The only tryptophan in the target, a bacterial PIN domain-containing protein, lay in a loop at the site considered here, where helices, loops and a strand came together. The binder was a nanobody, numbered sequentially along its chain rather than by an antibody convention. All structures and outcomes below were model predictions, and none was checked by experiment.

Target: MKLPCQTVFVDTSFLVALLRRNDSDHAKALTLYQRVKAEKVRKMTSEYVLLELGNGLSRLGVRRLAVDFFNQIYQDNRFEIVPATTVLFTEALALFKARPDKEWGLVDCTSFIIMQKYKVDTALSADHHFRQAGFCTLLLED

Starting nanobody: QVQLQESGGGLVQAGGSLRLSCAASGNTDGLGPLGWYRQAPGKEREFVAAISWRGKPNYADSVKGRFTISRDNAKNTVYLQMNSLKPEDTAVYYCASIVLGYWGQGTQVTVSS

Co-folded model of the target and the binder:
């Protein structure tokens, strides 16, 4: 598979799949992540995603996975981390309120706002919500 | 504060073609993914096609190979080229700003057998 993009947004569900060896999507996530690195595709995520990841991996058995990953990405110049800001939170909350017809989480809403602002159209995500929002998703597609 | 206006609907014989247009106006900066949905009488609205800012398309299985979505960001317009039309394609077609949830008023497409 050839990646059709120069930047991908990295979602919490993909990171969980990547970091947890017993995740049903682990092998696919690992293969895809290696392709992203080999093709020198830039990675983007947000402090909202990292907060969600850290909270989800807080139990003693898996906490080290999150810590090691955080240490890794803050040293990776091809991995851009968008800061959490009051403006982004407010915009995401407005979107969350405006779409009572969707099951999009609040972190999803921050990700959609960021992707629109930075014109990133492709996500690494196992969550079908990104495709529902009209973005391309690599983990859900071959 | 985005307005979407569809055009190009009409009556066409089975096997024929139509091209729908959707012009966006108002505050169109950062619109993101745009798409087409349709609703036939007595049925729920269904997804037809979406296109990302960079022009990457996504289609419902029922229209793949027959419909082509495209966008012109300079004109803030999205198009749906519909070829090999079938009677089951008869519906009101709606343009949407998918993330933001803005909808056009719809344009009727009727395919006669």
């Amino acid at each position: 598979m050839k990646l059709p993009c120069q930047t991908v947004f990295v979602d919490t569900s993909f990171l969980v799949a990547l970091l947890r060896r017993n995740d049903s999507d682990h092998a696919k996530a690992l293969t895809l992540y290696q392709r992203v690195k080999a093709e020198k595709v830039r990675k983007m995520t947000s402090e909202y995603v990292l907060l969600e990841l850290g909270n989800g991996l807080s139990r003693l058995g898996v906490r080290r996975l999150a810590v090691d990953f955080f240490n890794q990405i803050y040293q990776d110049n091809r991995f851009e981390i968008v800061p959490a800001t009051t403006v982004l939170f407010t915009e995401a909350l407005a979107l969350f309120k405006a779409r009572p017809d969707k099951e999009w989480g609040l972190v999803d809403c921050t990700s959609f706002i960021i992707m629109q602002k930075y014109k990133v159209d492709t996500a690494l995500s196992a969550d079908h919500h990104f495709r529902q929002a009209g973005f391309c998703t690599l983990l859900l597609e071959d | 504060q985005v307005q979407l206006q569809e055009s190009g609907g009409g009556l066409v014989q089975a096997g024929g073609s139509l091209r729908l247009s959707c012009a966006a106006s108002g505050n169109t900066d950062g619109l993101g993914p745009l798409g087409w949905y349709r609703q036939a009488p007595g049925k729920e609205r269904e997804f037809v096609a979406a296109i990302s800012w960079r022009g990457k398309p996504n289609y419902a299985d029922s229209v793949k190979g027959r419909f082509t979505i495209s966008r012109d960001n300079a004109k803030n317009t999205v198009y749906l080229q519909m070829n090999s039309l079938k009677p089951e394609d008869t519906a009101v077609y709606y343009c949407a700003s998918i993330v933001l949830g803005y909808w056009g008023q719809g344009t009727q497409v009727t395919v006669s057998s």

The starting design had no reliably predicted binding pose. Each candidate was made from the current lead, the best design up to that point, and compared with it.

## Candidate 1: G30N and S52T

The edits were G30N in the nanobody's first binding loop, CDR1, and S52T in CDR2. Without a settled pose, neither old residue had assignable contacts. The candidate ranked far higher and became the current lead. N30 rested against target K117, while T52 packed on target D121 and hydrogen-bonded to it. Threonine's added methyl group may have helped seat CDR2, but the edits arrived together and their shares could not be separated.

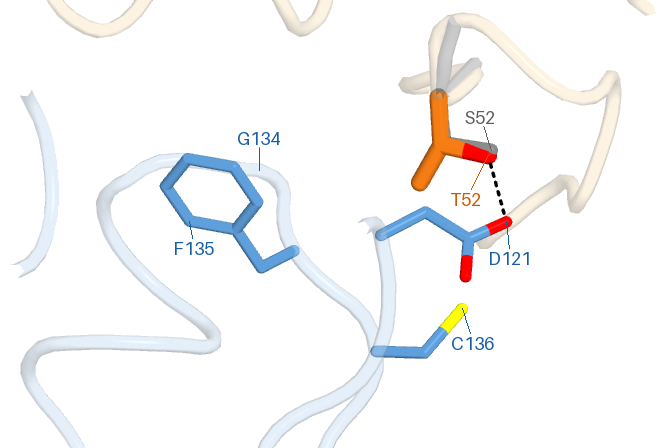
S52T near target D121, G134, F135 and C136, with the old side chain gray, the new one orange and target residues blue. Dashes in these pictures mark polar contacts in a single prediction; the text goes by what most predictions agree on, which may be fewer bonds.

## Candidate 2: V99T

V99 in CDR3 nestled among target L95, F112, Q116, A133 and F135, with a backbone hydrogen bond to target R99. The predicted effect of V99T was strongly negative, and no dependable pose remained. Threonine has nearly valine's shape but trades a methyl for a hydroxyl, which this largely nonpolar pocket probably accommodated poorly.

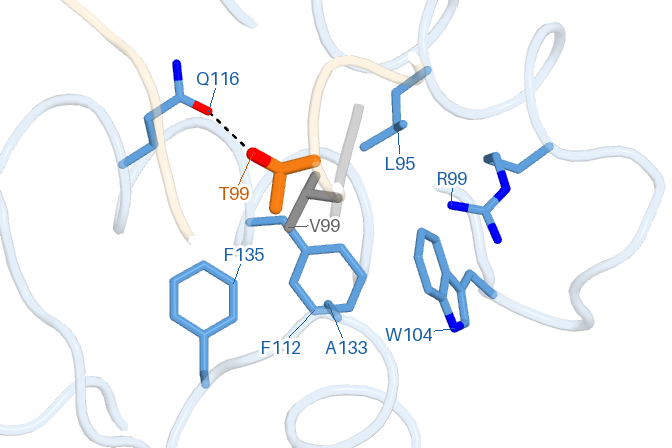
V99T among target L95, R99, F112, Q116, A133 and F135.

## Candidate 3: Y59F and I98L

Y59F changed a CDR2 residue with no consistent target contact. I98L changed a CDR3 residue that touched target A133 and made a backbone hydrogen bond to target R99. The pair was predicted to be harmless, and the lead stayed. L98 kept those contacts and reached target G134, and F59 formed a backbone hydrogen bond to target R131. However, binder D29 and N30 lost contact with target K119 and K117, respectively, so gains and losses may have cancelled.

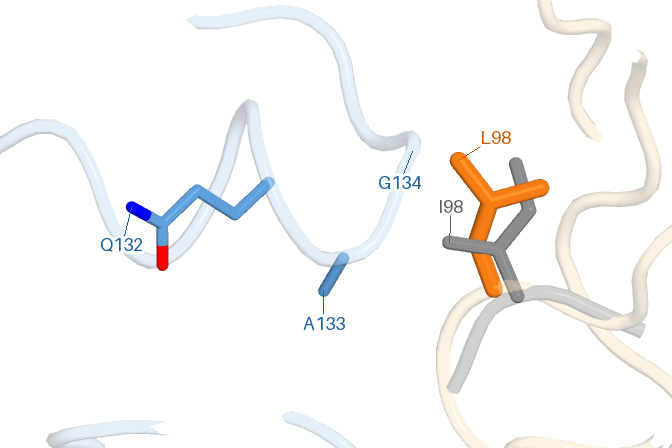
I98L beside target Q132, A133 and G134.

## Candidate 4: W53E and V99E

W53E replaced a CDR2 ring lying against target K119, and V99E replaced the valine in the pocket. The candidate ranked lower. E53 gained a salt bridge to K119. E99 still touched target L95 and F112 and bonded to A133 backbone to backbone, but lost valine's packing on Q116, A133 and F135. Among other shifts, binder T52 lost its hydrogen bond to target D121. Glutamate's methylene groups may have preserved part of the fit, although a charge in a nonpolar pocket was likely costly.

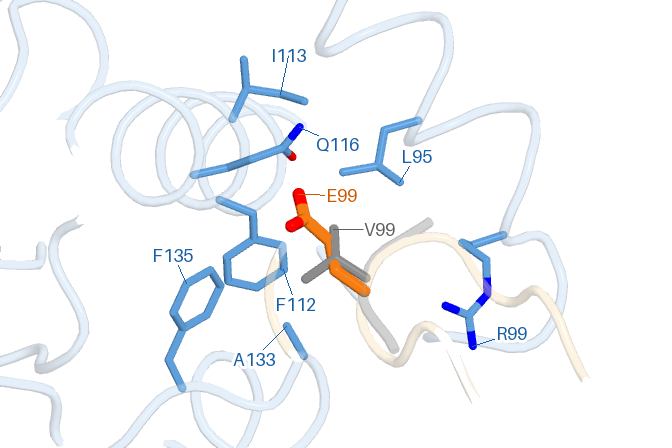
V99E with target L95, R99, F112, Q116, A133 and F135.

## Candidate 5: G32D and V99A

G32 in CDR1 only grazed target Q116, whereas V99 filled the pocket. With G32D and V99A, the design was far inferior by the score, and its pose became uncertain. Alanine probably left the pocket underfilled, though aspartate could also have crowded or strained CDR1.

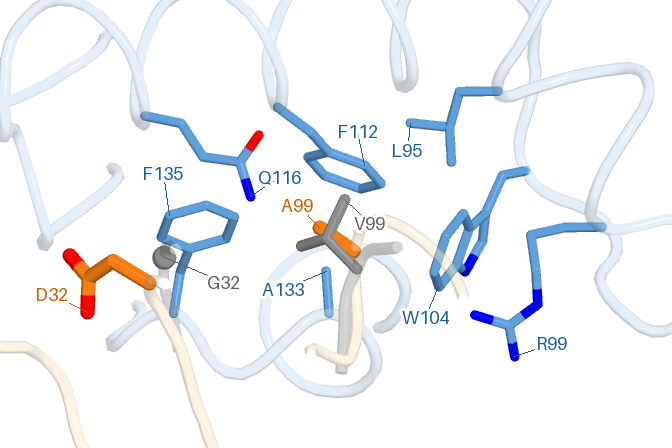
V99A and G32D near target L95, W104, F112, Q116 and F135.

## Candidate 6: K56R and L100I

K56R altered a CDR2 lysine that touched target D121 and C136, forming a salt bridge with D121 and a hydrogen bond with T122. L100I altered a CDR3 residue that brushed target R99 and Q116. The ranking was essentially unchanged, and neither edit was kept. R56 preserved both polar interactions and packed on target P4 and C136, while I100 stayed peripheral and binder N30 lost its contact with target K117. Similar chemistry seemed to do a similar job.

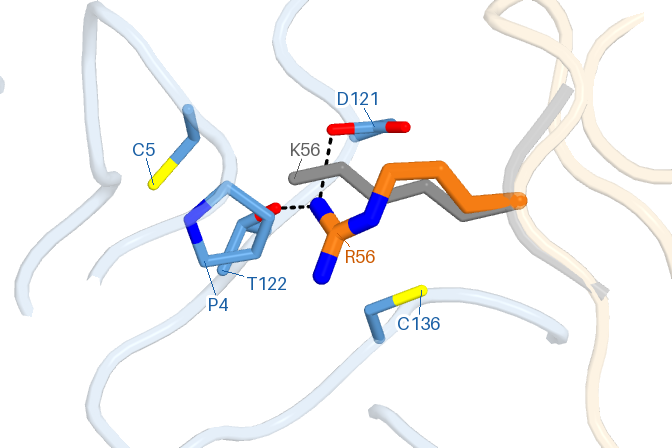
K56R near target P4, D121, T122 and C136.

## Candidate 7: N30Y and P33S

N30Y and P33S both fell in CDR1, where N30 leaned on target K117 and P33 covered target G134 and F135. Together they were predicted to be very harmful, leaving no trustworthy pose. Serine lacks proline's rigidity and nonpolar ring, and tyrosine may have been too bulky, so either could have been responsible.

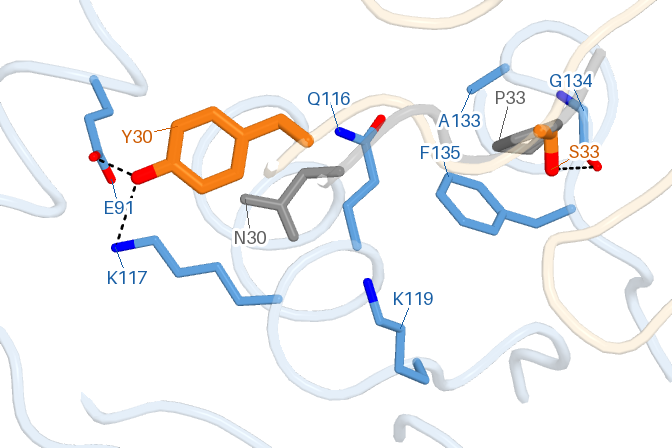
P33S and N30Y near target Q116, K117, K119, G134 and F135.

## Candidate 8: R54Y

R54Y replaced a CDR2 arginine that packed on target D121 and hydrogen-bonded to the backbone of target K119. This candidate ranked better and became the current lead. Y54 lay against both residues, and binder W53 and Y54 each gained a backbone hydrogen bond to D121. The ring probably offered the lysine a useful surface without a competing positive charge, letting the loop settle around the aspartate.

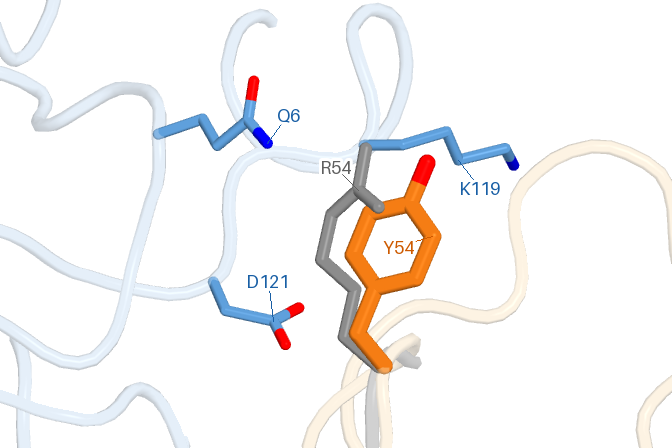
R54Y beside target Q6, K119 and D121.

## Candidate 9: T52L and Y54M

T52L and Y54M both changed residues touching target D121. T52 hydrogen-bonded to it and also touched target F135, while Y54 extended to target K119. The candidate ranked far worse. L52 lost the hydrogen bond and the F135 contact, M54 no longer packed on K119, and binder K56 slipped off target P4. Both new residues still touched D121, suggesting that proximity could not replace the hydroxyl, the ring, or both.

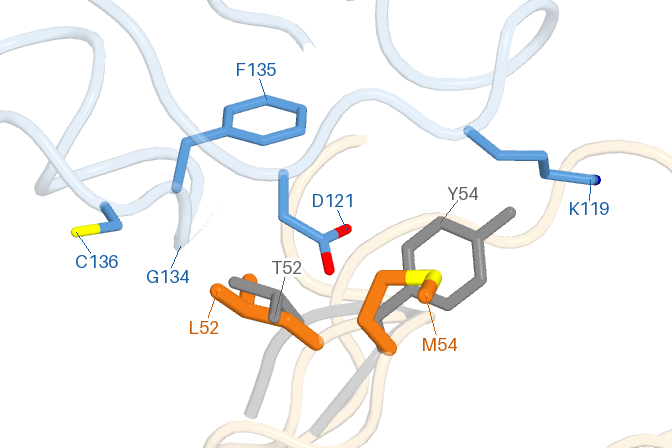
T52L and Y54M near target K119, D121 and F135.

## Candidate 10: L100I and G101K

L100I and G101K changed CDR3 residues that skimmed target R99, with L100 also brushing target Q116. The predicted effect was sharply negative. I100 remained marginal, but K101 pressed against R99, bringing like charges together. Since L100I had been tolerated in candidate 6, lysine was the likelier cause, through repulsion or the loss of glycine's compactness and flexibility.

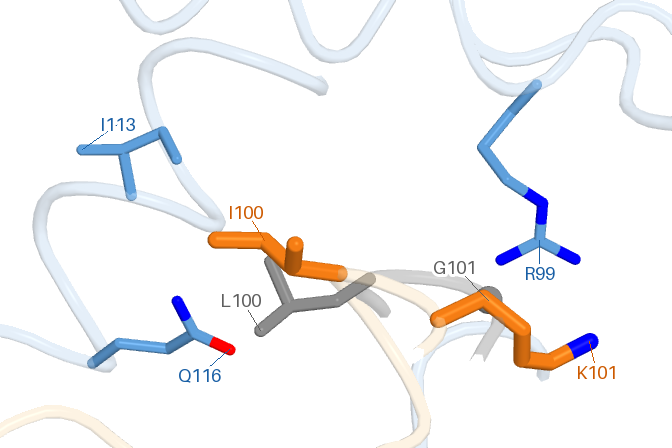
G101K and L100I near target R99, I113 and Q116.

## Candidate 11: N30M and K56R

N30M replaced a residue that touched target K117 and made a backbone hydrogen bond to target Q116. K56R replaced a lysine that now packed on target P4 and C136, bonded to the P4 backbone and paired with D121. The candidate ranked about level with the lead and was not kept. M30 retained asparagine's contacts and added target I113, while R56 kept only the packing. Extra nonpolar contact may have offset the lost polar interactions.

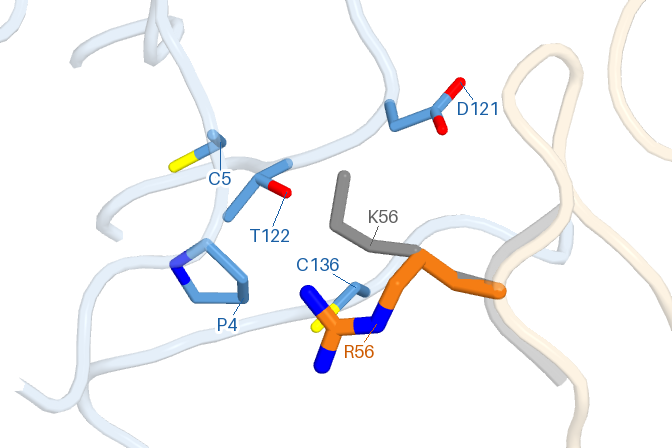
K56R alongside target P4, C5, D121 and C136.

## Candidate 12: G55L

G55 in CDR2 had only a glancing contact with target D121. G55L was predicted to be harmful. Leucine found no stable partner, and binder W53 and Y54 lost their backbone hydrogen bonds to D121, although Y54 gained a bond to the backbone of target K119. Glycine probably allowed a turn that leucine could not adopt comfortably.

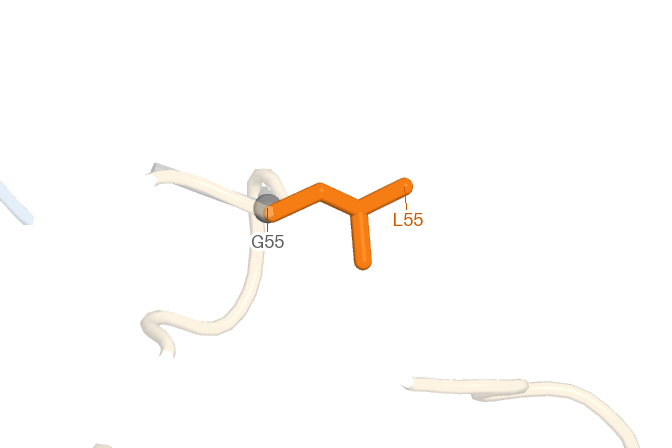
G55L, with no target residue close enough to be drawn.

## Candidate 13: T52S and K56I

T52S shortened the residue touching target D121 and F135, and K56I removed the amine that bonded to target D121 and the P4 backbone. The design ranked much lower. S52 still hydrogen-bonded to D121 but no longer reached F135, while I56 only packed on target P4 and C136. R56 had lost the same polar contacts in candidate 11 without an overall penalty, which pointed toward threonine's missing methyl, though losing the positive charge could also have mattered.

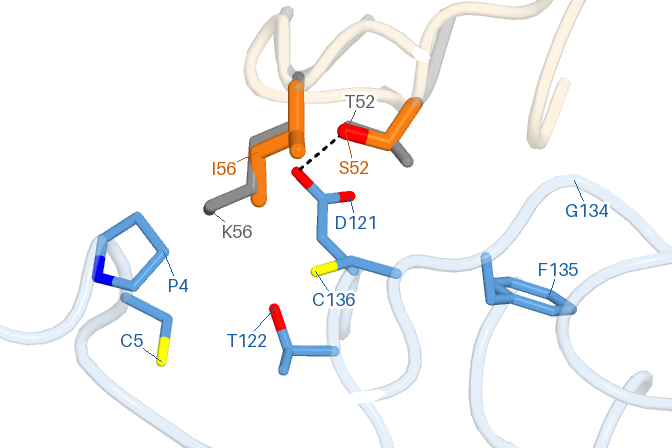
K56I and T52S near target P4, D121, F135 and C136.

## Candidate 14: W53F and N58Q

W53F changed the ring on target K119, at a position that also made a backbone hydrogen bond to target D121. N58Q lengthened a CDR2 residue that scarcely reached target R131. The candidate was superior by the score and became the current lead. F53 kept tryptophan's contacts, and Q58 hydrogen-bonded to R131 and the backbones of target G134 and F135. The longer amide offered a plausible explanation, although neither edit was tested alone.

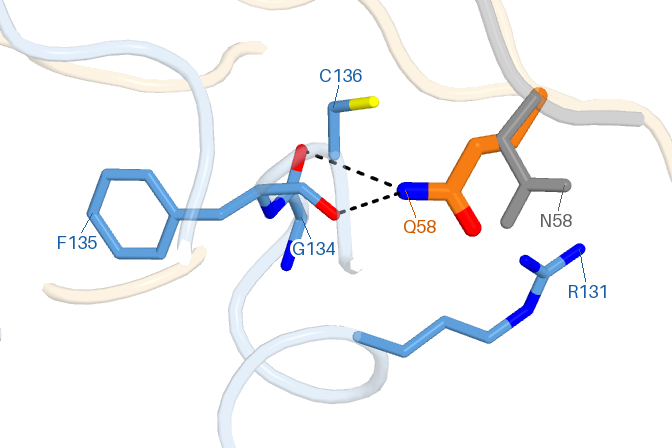
N58Q beside target R131, G134, F135 and C136.

## Candidate 15: Q58L and G101Y

Q58L removed the amide bonded to target R131, G134 and F135, and G101Y enlarged the glycine at the fringe of target R99. The candidate ranked worse. L58 merely rested on R131, and Y101 packed on R99. The lost hydrogen bonds may have outweighed the added packing, or position 101 may have had little tolerance for any large side chain.

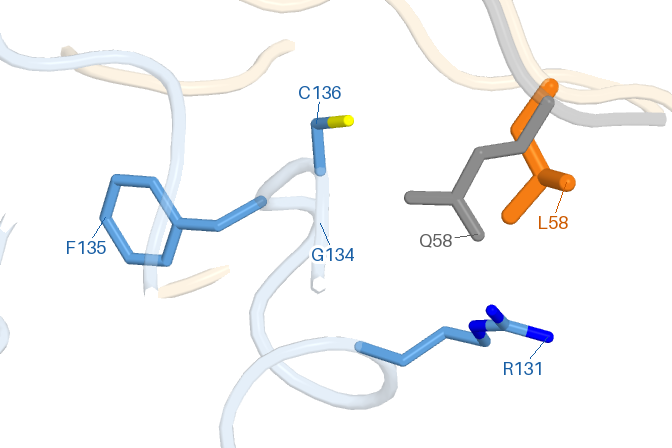
Q58L near target R131, G134 and F135.

## The resulting design

Candidate 14 was the best overall, carrying G30N, S52T, W53F, R54Y and N58Q. It ranked far above the start and had a confidently predicted interface.

Final nanobody: QVQLQESGGGLVQAGGSLRLSCAASGNTDNLGPLGWYRQAPGKEREFVAAITFYGKPQYADSVKGRFTISRDNAKNTVYLQMNSLKPEDTAVYYCASIVLGYWGQGTQVTVSS

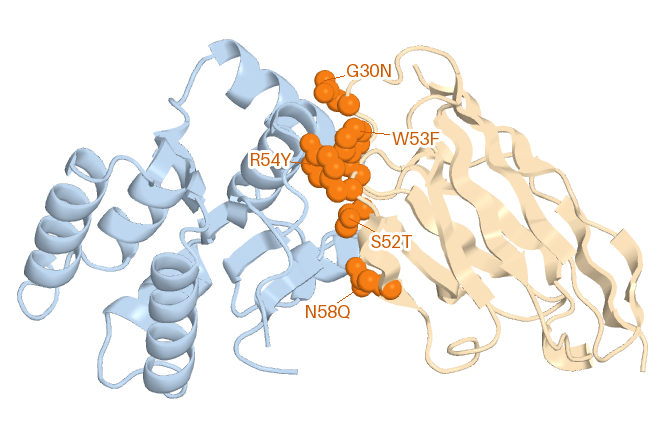
The final complex, with the target pale blue, the binder pale orange and side chains that differ from the start as orange spheres.

## What the target wanted

The predictions favored a compact nonpolar side chain, valine, at binder position 99, in the pocket formed by target L95, F112, Q116, A133 and F135. Beside it, binder I98 rested on target A133 and P33 covered G134 and F135, while N30 met Q116 and K117.

Around target K119 and D121, they favored threonine at binder position 52 for both hydrogen bonding and packing, aromatic rings at 53 and 54, and glycine at 55. Position 56 appeared to suit a long basic residue, and 58 a glutamine able to reach target R131 and the neighboring backbone.

The predictions disfavored polar or undersized residues at binder position 99 and leucine in place of G55. Less certainly, because the edits came in pairs, they argued against replacing P33, losing the amide at 58, or putting bulk or positive charge at 101, next to target R99.